A histidine sits near the start of a helix in human mitochondrial small ribosomal subunit protein uS3m, with a stretch rich in aromatic side chains beyond it. This is the site that a nanobody is modelled against here. All structures and outcomes are computed rather than measured, each effect coming from a comparison of predicted interfaces.

Target sequence: KNRAARVRVSKGDKPVTYEEAHAPHYIAHRKGWLSLHTGNLDGEDHAAERTVEDVFLRKFMWGTFPGCLADQLVLKRRGNQLEICAVVLRQLSPHKYYFLVGYSETLLSYFYKCPVRLHLQTVPSKVVYKYL

Starting nanobody: EVQLLESGGGEVQPGGSLRLSCAASGFTSLYSVESWYRQAPGKQREWVSVITQGGKTDYAESVKGRFTISRDNAKNTLYLQMSSLRAEDTAVYYCAKMQLDPNGRPAEYWGQGTLVTVKP

This is the structural model for those sequences.
């Protein structure tokens, strides 16, 4: 197989979402504006720890909803509460959808020792960010 | 092994009522979600209702206000109270459960179905 030839002949016709185009570790460069908290403010302590947490949360969502994420993930920290806002494809049956939400909230709440809310909405197709 | 057994199906006149039961046996995890689905002849299986461990419920638009899902934790039994039944509600009704298996992995279980027929 010739990897160089495949790259050179790409027509940019594969639709990708923002989350597919940018790996979770790009929080500082491309996804920081999707993490709504005080950690970006000057003088805020523990900024590095907050960044690592943001990367973990994005990886967790990718692992828990594989191939199902339809749009950008928004992470929000309000006081002691963590909110995750996501849009998922309507390919999951509703009882699986409800199970994954409850499972994720419970697991993350134990791990971070704070309340976690997942706000999921379903859509019929991915929200295209660009074509590769 | 987790087993689900539906009962309570039968024939009923339009506008009538029926209560379906789904008895569950076997391992029960700390978190689970239970639901009802139905499949009319020649059609794809469709979701009817869901109830979470915490008691949150939701319904398909076609059955809202007519069907009520509930659970008796002591009997480990899921219920679907159907009222104001219509001909289009004729289907085989299935219960489903999503929980963690003993190894901590998500697992899905289905019952065998119970037939509900609404006759003119």
């Amino acid at each position: 197989k010739n990897r160089a030839a495949r790259v050179r002949v790409s027509k940019g016709d594969k639709p990708v979402t923002y989350e597919e185009a940018h790996a979770p570790h790009y929080i500082a460069h491309r996804k920081g504006w999707l993490s709504l908290h005080t950690g970006n403010l000057d003088g805020e302590d523990h900024a590095a720890e907050r960044t690592v947490e943001d990367v973990f949360l994005r990886k967790f969502m990718w692992g828990t909803f594989p191939g199902c994420l339809a749009d950008q993930l928004v992470l929000k920290r309000r006081g002691n509460q963590l909110e995750i806002c996501a849009v998922v494809l309507r390919q999951l049956s509703p009882h699986k959808y409800y199970f994954l939400v409850g499972y994720s909230e419970t697991l993350l709440s134990y791990f971070y020792k704070c309340p976690v809310r997942l706000h999921l909405q379903t859509v019929p197709s991915k929200v295209v960010y660009k074509y590769l | 092994e987790v087993q689900l057994l539906e009962s309570g199906g039968g024939e009923v006149q339009p506008g009538g009522s029926l209560r379906l039961s789904c008895a569950a046996s076997g391992f029960t995890s700390l978190y689970s979600v239970e639901s009802w689905y139905r499949q009319a002849p020649g059609k794809q299986r469709e979701w009817v209702s869901v109830i979470t461990q915490g008691g949150k419920t939701d319904y398909a638009e076609s059955v809202k206000g007519r069907f009520t899902i509930s659970r008796d934790n002591a009997k480990n039994t899921l219920y679907l109270q159907m009222s104001s039944l219509r001909a289009e509600d004729t289907a085989v009704y299935y219960c489903a459960k999503m929980q963690l298996d003993p190894n901590g992995r998500p697992a899905e279980y289905w019952g065998q179905g119970t037939l509900v027929t609404v006759k003119p």

Numbering is sequential along each chain, not by an antibody scheme. Initially, the nanobody's Val33, Ser35, Tyr37, Val50, Glu108 and Trp110 surround that histidine, target His95. CDR2 meets target Tyr98, while CDR1 and CDR3 share target Phe99. Each mutant is compared with the parent sequence, the best design so far.

What does Asn103Asp+Gly104Phe do in CDR3?

Result: The mutant underperforms in silico and is dropped. Neither position holds a steady target contact before or after. Elsewhere, nanobody Glu108 loses its salt bridge to target Lys96, and nanobody Lys56 nears the like-charged target Arg117, so the cost may be indirect.

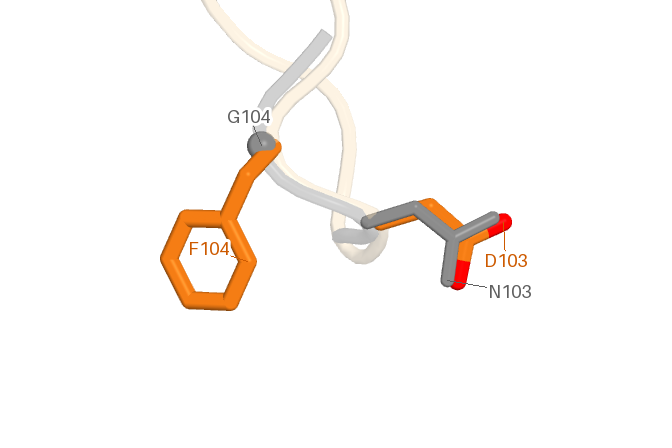
Asn103Asp+Gly104Phe, with the old binder laid onto the new pose, old side chains gray and new ones orange; target residues, blue when drawn, are out of range. The close-ups each come from a single predicted structure, whose polar contacts are dashed; a bond that most other predictions lack is treated as absent in the text.

How does Gly104Phe fare alone?

Result: The modelled interaction is essentially unchanged, and the parent sequence stays. The new ring finds no lasting partner on the target. This suggests that the aspartate contributed to the previous loss, at least in that combination.

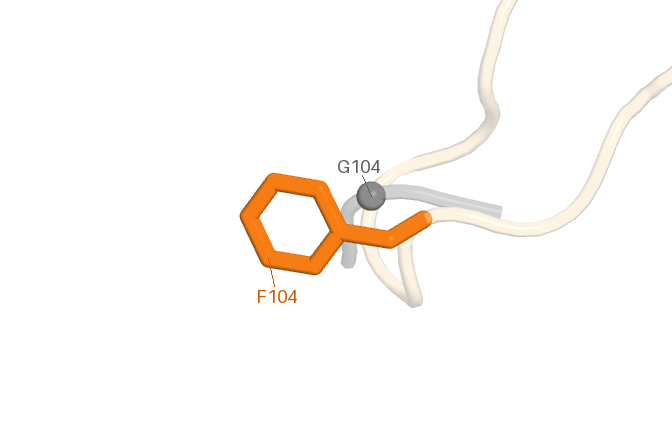
Gly104Phe, with no target residue near enough to draw.

What about Leu100Met+Ala107Gly, also in CDR3?

Result: The pair is computed to be neutral and is not kept. Methionine lies against target Phe99 and Tyr103 as leucine did, one hydrophobic chain standing in for another, while position 107 stays off the target. Nanobody Tyr31 gains hydrogen bonds to the target backbone without a net benefit.

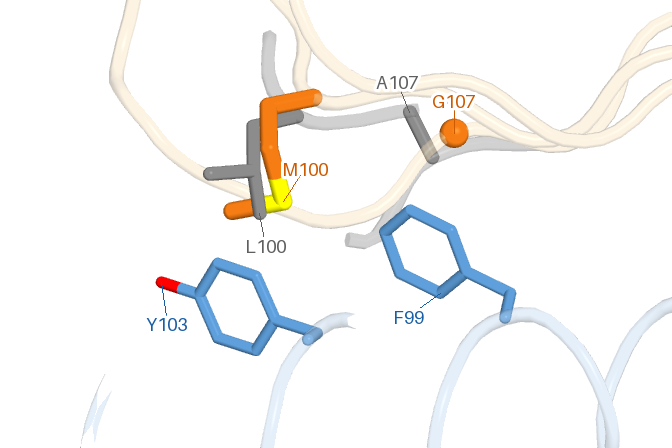
Leu100Met+Ala107Gly, with target Phe99 and Tyr103.

What happens when Val50Glu puts a charge in CDR2?

Result: It is predicted to weaken binding greatly and is discarded. Valine rested against target His95 and Tyr98. The mutant cannot be placed reliably, so its contacts are unknown, but burying a carboxylate in this snug spot would plausibly carry a steep cost in lost hydration.

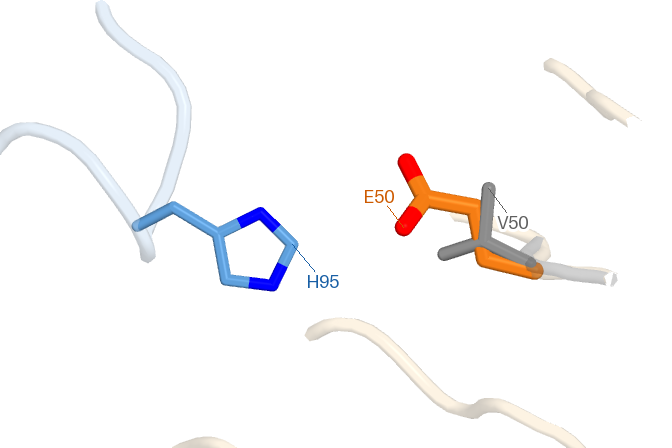
Val50Glu and target His95, with the old binder laid onto the new pose.

How does CDR1 respond to Val33Phe?

Result: The modelled interaction gets much weaker, so valine stays. It fitted among target His95, Tyr98 and Phe99, whereas the mutant yields no trustworthy arrangement. Both side chains are hydrophobic, which points to the ring's bulk as the likely problem.

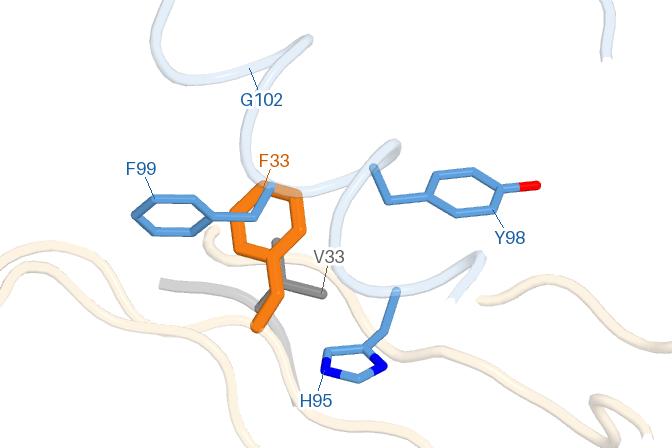
Val33Phe, with target His95, Tyr98, Phe99 and Gly102.

What comes of combining Gly104Phe+Ala107Gly?

Result: This mutant outperforms in silico and becomes the parent sequence. Where Gly104 had no stable contact, Phe104 now lies against target Leu107 and Tyr110, hydrophobic partners farther along the helix. The hydrogen bond from nanobody Tyr37 to target His95 gives way to one from Ser35. Nanobody position 107 still makes no lasting contact, but since Gly104Phe alone was neutral, glycine's flexibility may let the loop deliver the ring.

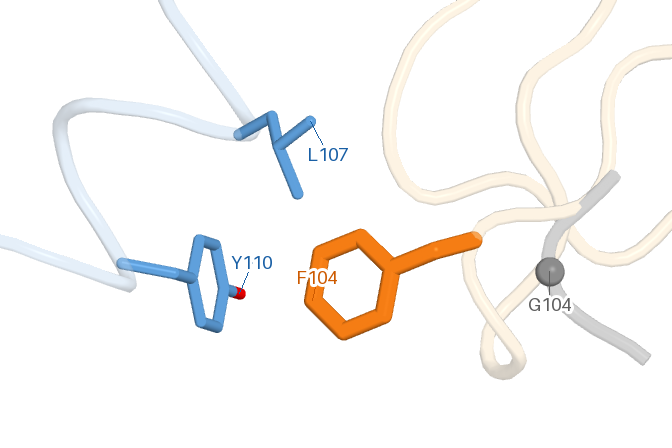
Gly104Phe with target Leu107 and Tyr110, the old binder laid onto the new pose.

What does Asn103Asp do in this altered loop?

Result: Predicted binding holds level, and the mutation is left behind. Neither the amide nor the acid engages the target steadily. Any penalty for aspartate here therefore seems to depend on the surrounding loop.

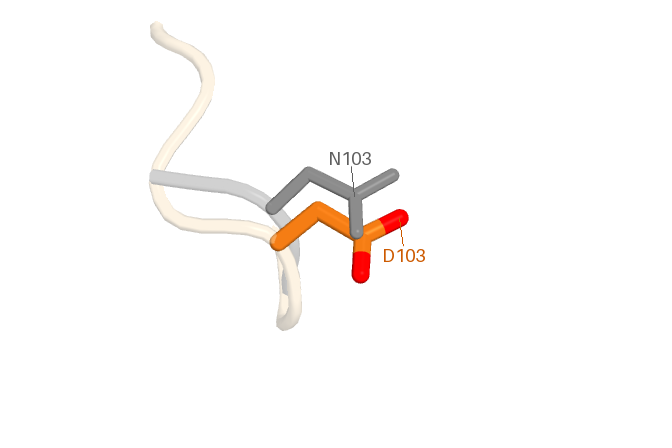
Asn103Asp, with no target residue within drawing range.

Where does Met98Lys+Gln99Val lead?

Result: The pair is computed to be probably unfavorable and is not adopted. Nanobody Met98 touched target His95, Lys96 and Phe99; lysine keeps the rings but loses Lys96, perhaps through charge repulsion. Nanobody residue 99 only grazes target Phe99 in either form. The effects of the two mutations cannot be separated.

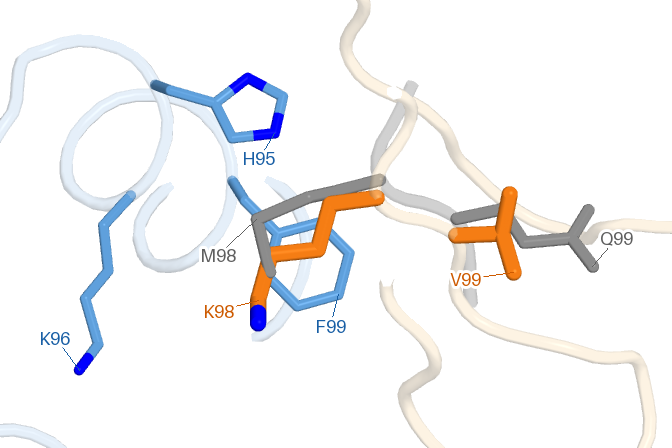
Met98Lys+Gln99Val, with target His95, Lys96 and Phe99.

What if Phe104Gly restores the original residue while Gly107 remains?

Result: The modelled interaction gets weaker, so Phe104 is retained. Its packing against target Leu107 and Tyr110 disappears, and nanobody Tyr31 slips off target Phe99 and Gly102. This isolates the phenylalanine as a contributor: nanobody Gly107 does not sustain the gain without it.

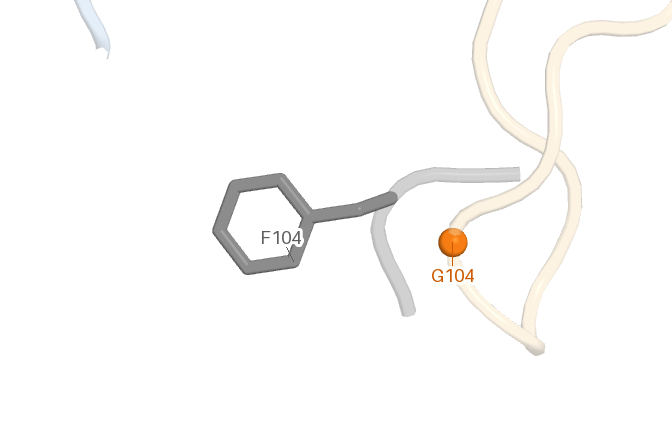
Phe104Gly, with the old binder laid onto the new pose and no target residue close enough to show.

How does the interface take Thr52Phe+Lys97Thr?

Result: The mutant underperforms badly in silico and is set aside. Nanobody Thr52 sat against target Tyr98, and Lys97 just brushed target His95. No dependable pose emerges afterward. A large ring might crowd Tyr98, or losing the lysine might disturb the base of CDR3, but neither mutation is tested alone.

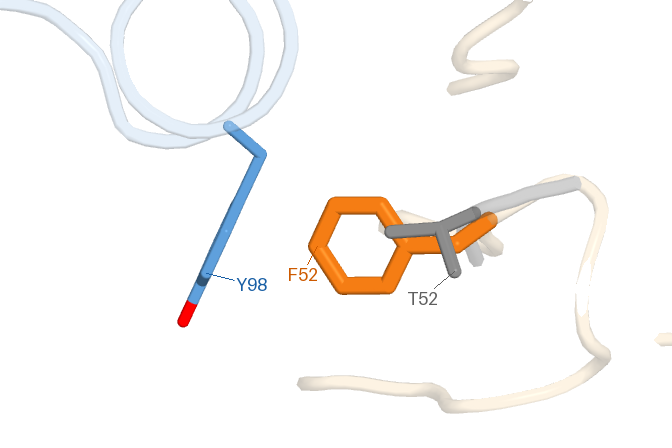
Thr52Phe, with target Tyr98.

What follows from Met98Gln, a polar side chain of similar length?

Result: The computed effect is negligible, and methionine stays. Glutamine keeps the contact with target Phe99 and trades packing on His95 and Lys96 for a hydrogen bond to Lys96. Nanobody Glu108 also regains its salt bridge to that lysine, so polar gains may offset the lost packing.

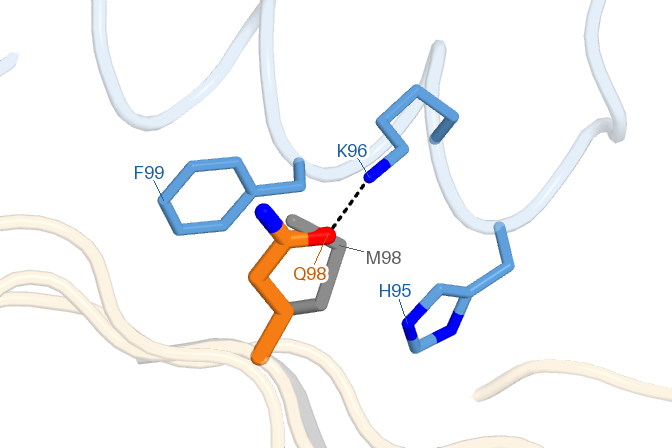
Met98Gln, with target His95, Lys96 and Phe99.

How does Leu100Met behave in the current parent sequence?

Result: It is predicted to strengthen binding slightly and is carried forward. Leucine touched target Phe99, Tyr103 and Thr106; methionine shifts along the helix to Tyr103, Thr106 and Leu107. Target Tyr103 also gains a backbone hydrogen bond with nanobody Phe104 and packing from Pro106. The earlier Leu100Met mutant lacked Phe104 and was neutral, so the benefit may need the loop arrangement that comes with that ring.

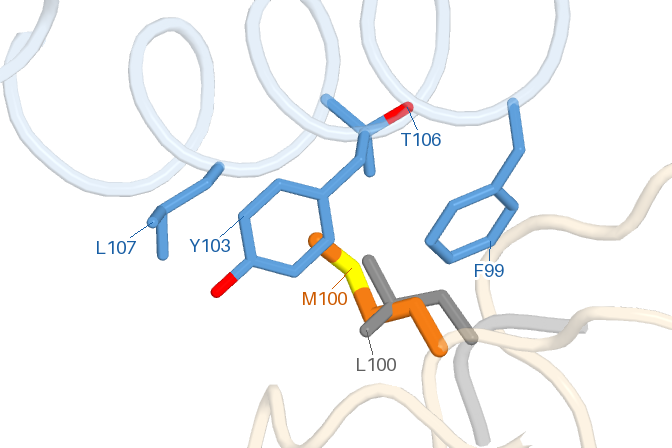
Leu100Met, with target Phe99, Tyr103, Thr106 and Leu107.

What is the effect of Thr28Ile+Asn103Asp, in CDR1 and CDR3?

Result: The mutant ties with the parent sequence in silico and is not kept. Neither position settles against the target, before or after. Contacts around target His95 reshuffle with no apparent net effect.

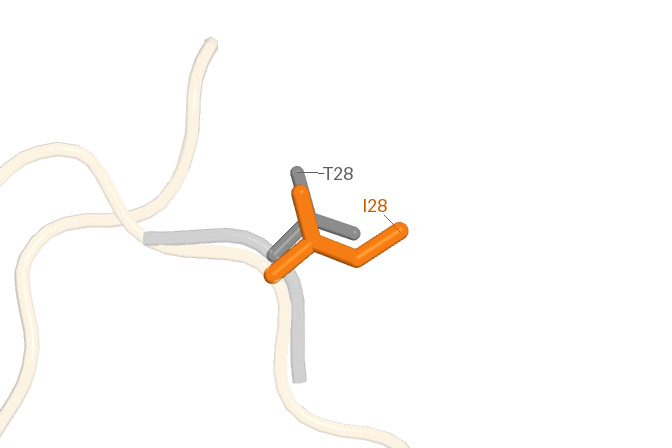
Thr28Ile, with no target residue near enough to appear.

Does Lys56Arg matter in CDR2?

Result: The modelled interaction is about as strong as before, and lysine remains. Both residues lean on target Tyr98, suggesting that either long, positively charged side chain can cover this ring.

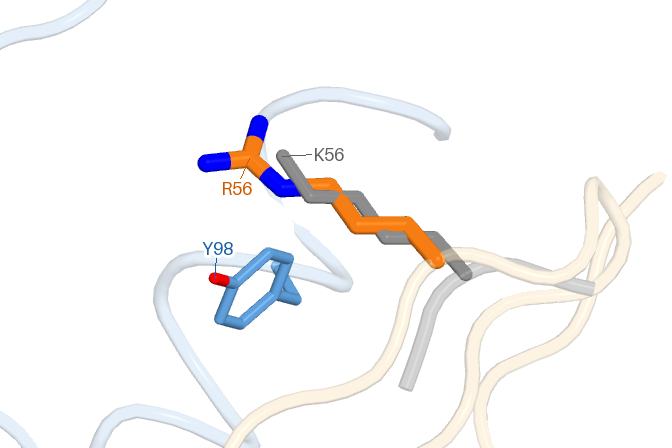
Lys56Arg, with target Tyr98.

What does branching the side chain with Met100Ile do?

Result: It is computed to be unfavorable, so methionine is kept. Isoleucine touches target Phe99, Tyr103 and Thr106, as leucine did, and misses Leu107. Target Tyr103 loses its hydrogen bond with nanobody Phe104 and its packing with Pro106. In this loop, methionine's longer, unbranched chain seems to fit better than either branched one.

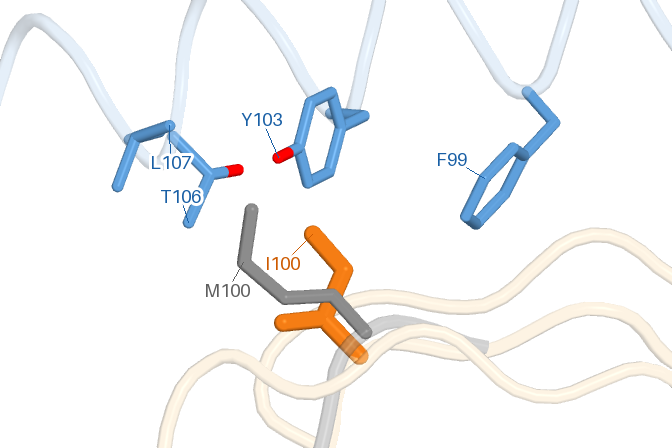
Met100Ile, with target Phe99, Tyr103, Thr106 and Leu107.

What happens when Glu108Ser removes a charge from CDR3?

Result: The modelled interaction gets slightly stronger, and the mutation is adopted. In the parent sequence, Glu108 only skimmed target His95 and lacked its original salt bridge. Serine makes no steady contact, but nanobody Ala96 now meets His95. A smaller residue may let the histidine settle closer, though the contacts do not establish this.

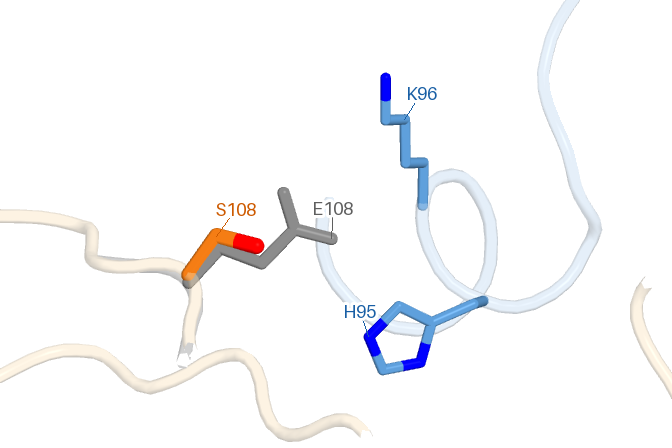
Glu108Ser, with target His95 and Lys96.

The best design overall is Leu100Met+Gly104Phe+Ala107Gly+Glu108Ser. It far outperforms the starting nanobody in silico, and its interface is predicted with moderate confidence.

Final sequence: EVQLLESGGGEVQPGGSLRLSCAASGFTSLYSVESWYRQAPGKQREWVSVITQGGKTDYAESVKGRFTISRDNAKNTLYLQMSSLRAEDTAVYYCAKMQMDPNFRPGSYWGQGTLVTVKP

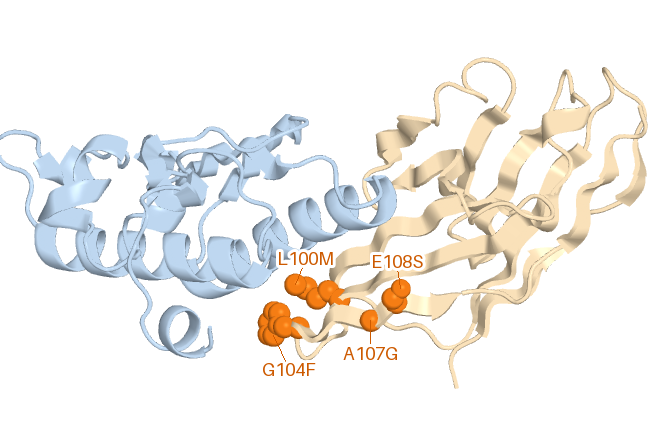
The whole final complex, with the target pale blue, the nanobody pale orange and the side chains that differ from the start as orange spheres.

What, then, does this target want from a binder? Around target His95, Tyr98 and Phe99, the predictions favor keeping compact residues at nanobody positions 33 and 50, and possibly 52. Nanobody Ser35 and Asp58 supply hydrogen bonds to His95 and Tyr98 respectively, while framework Tyr37 and Trp47 meet target Ser93 and Pro94. Nanobody position 98 accepts methionine or glutamine, position 56 accepts lysine or arginine, and position 108 does slightly better with serine than with glutamate.

Farther along the helix, the predictions favor hydrophobic coverage: nanobody Tyr31 over target Phe99, Gly102 and Thr106, a flexible Met100 over target Tyr103, Thr106 and Leu107, and an aromatic Phe104 on target Leu107 and Tyr110, accompanied by Gly107 in its own loop. They argue against a negative charge at nanobody position 50, a bulky ring at 33, isoleucine at 100 and, less certainly, a ring at 52 or a lysine at 98.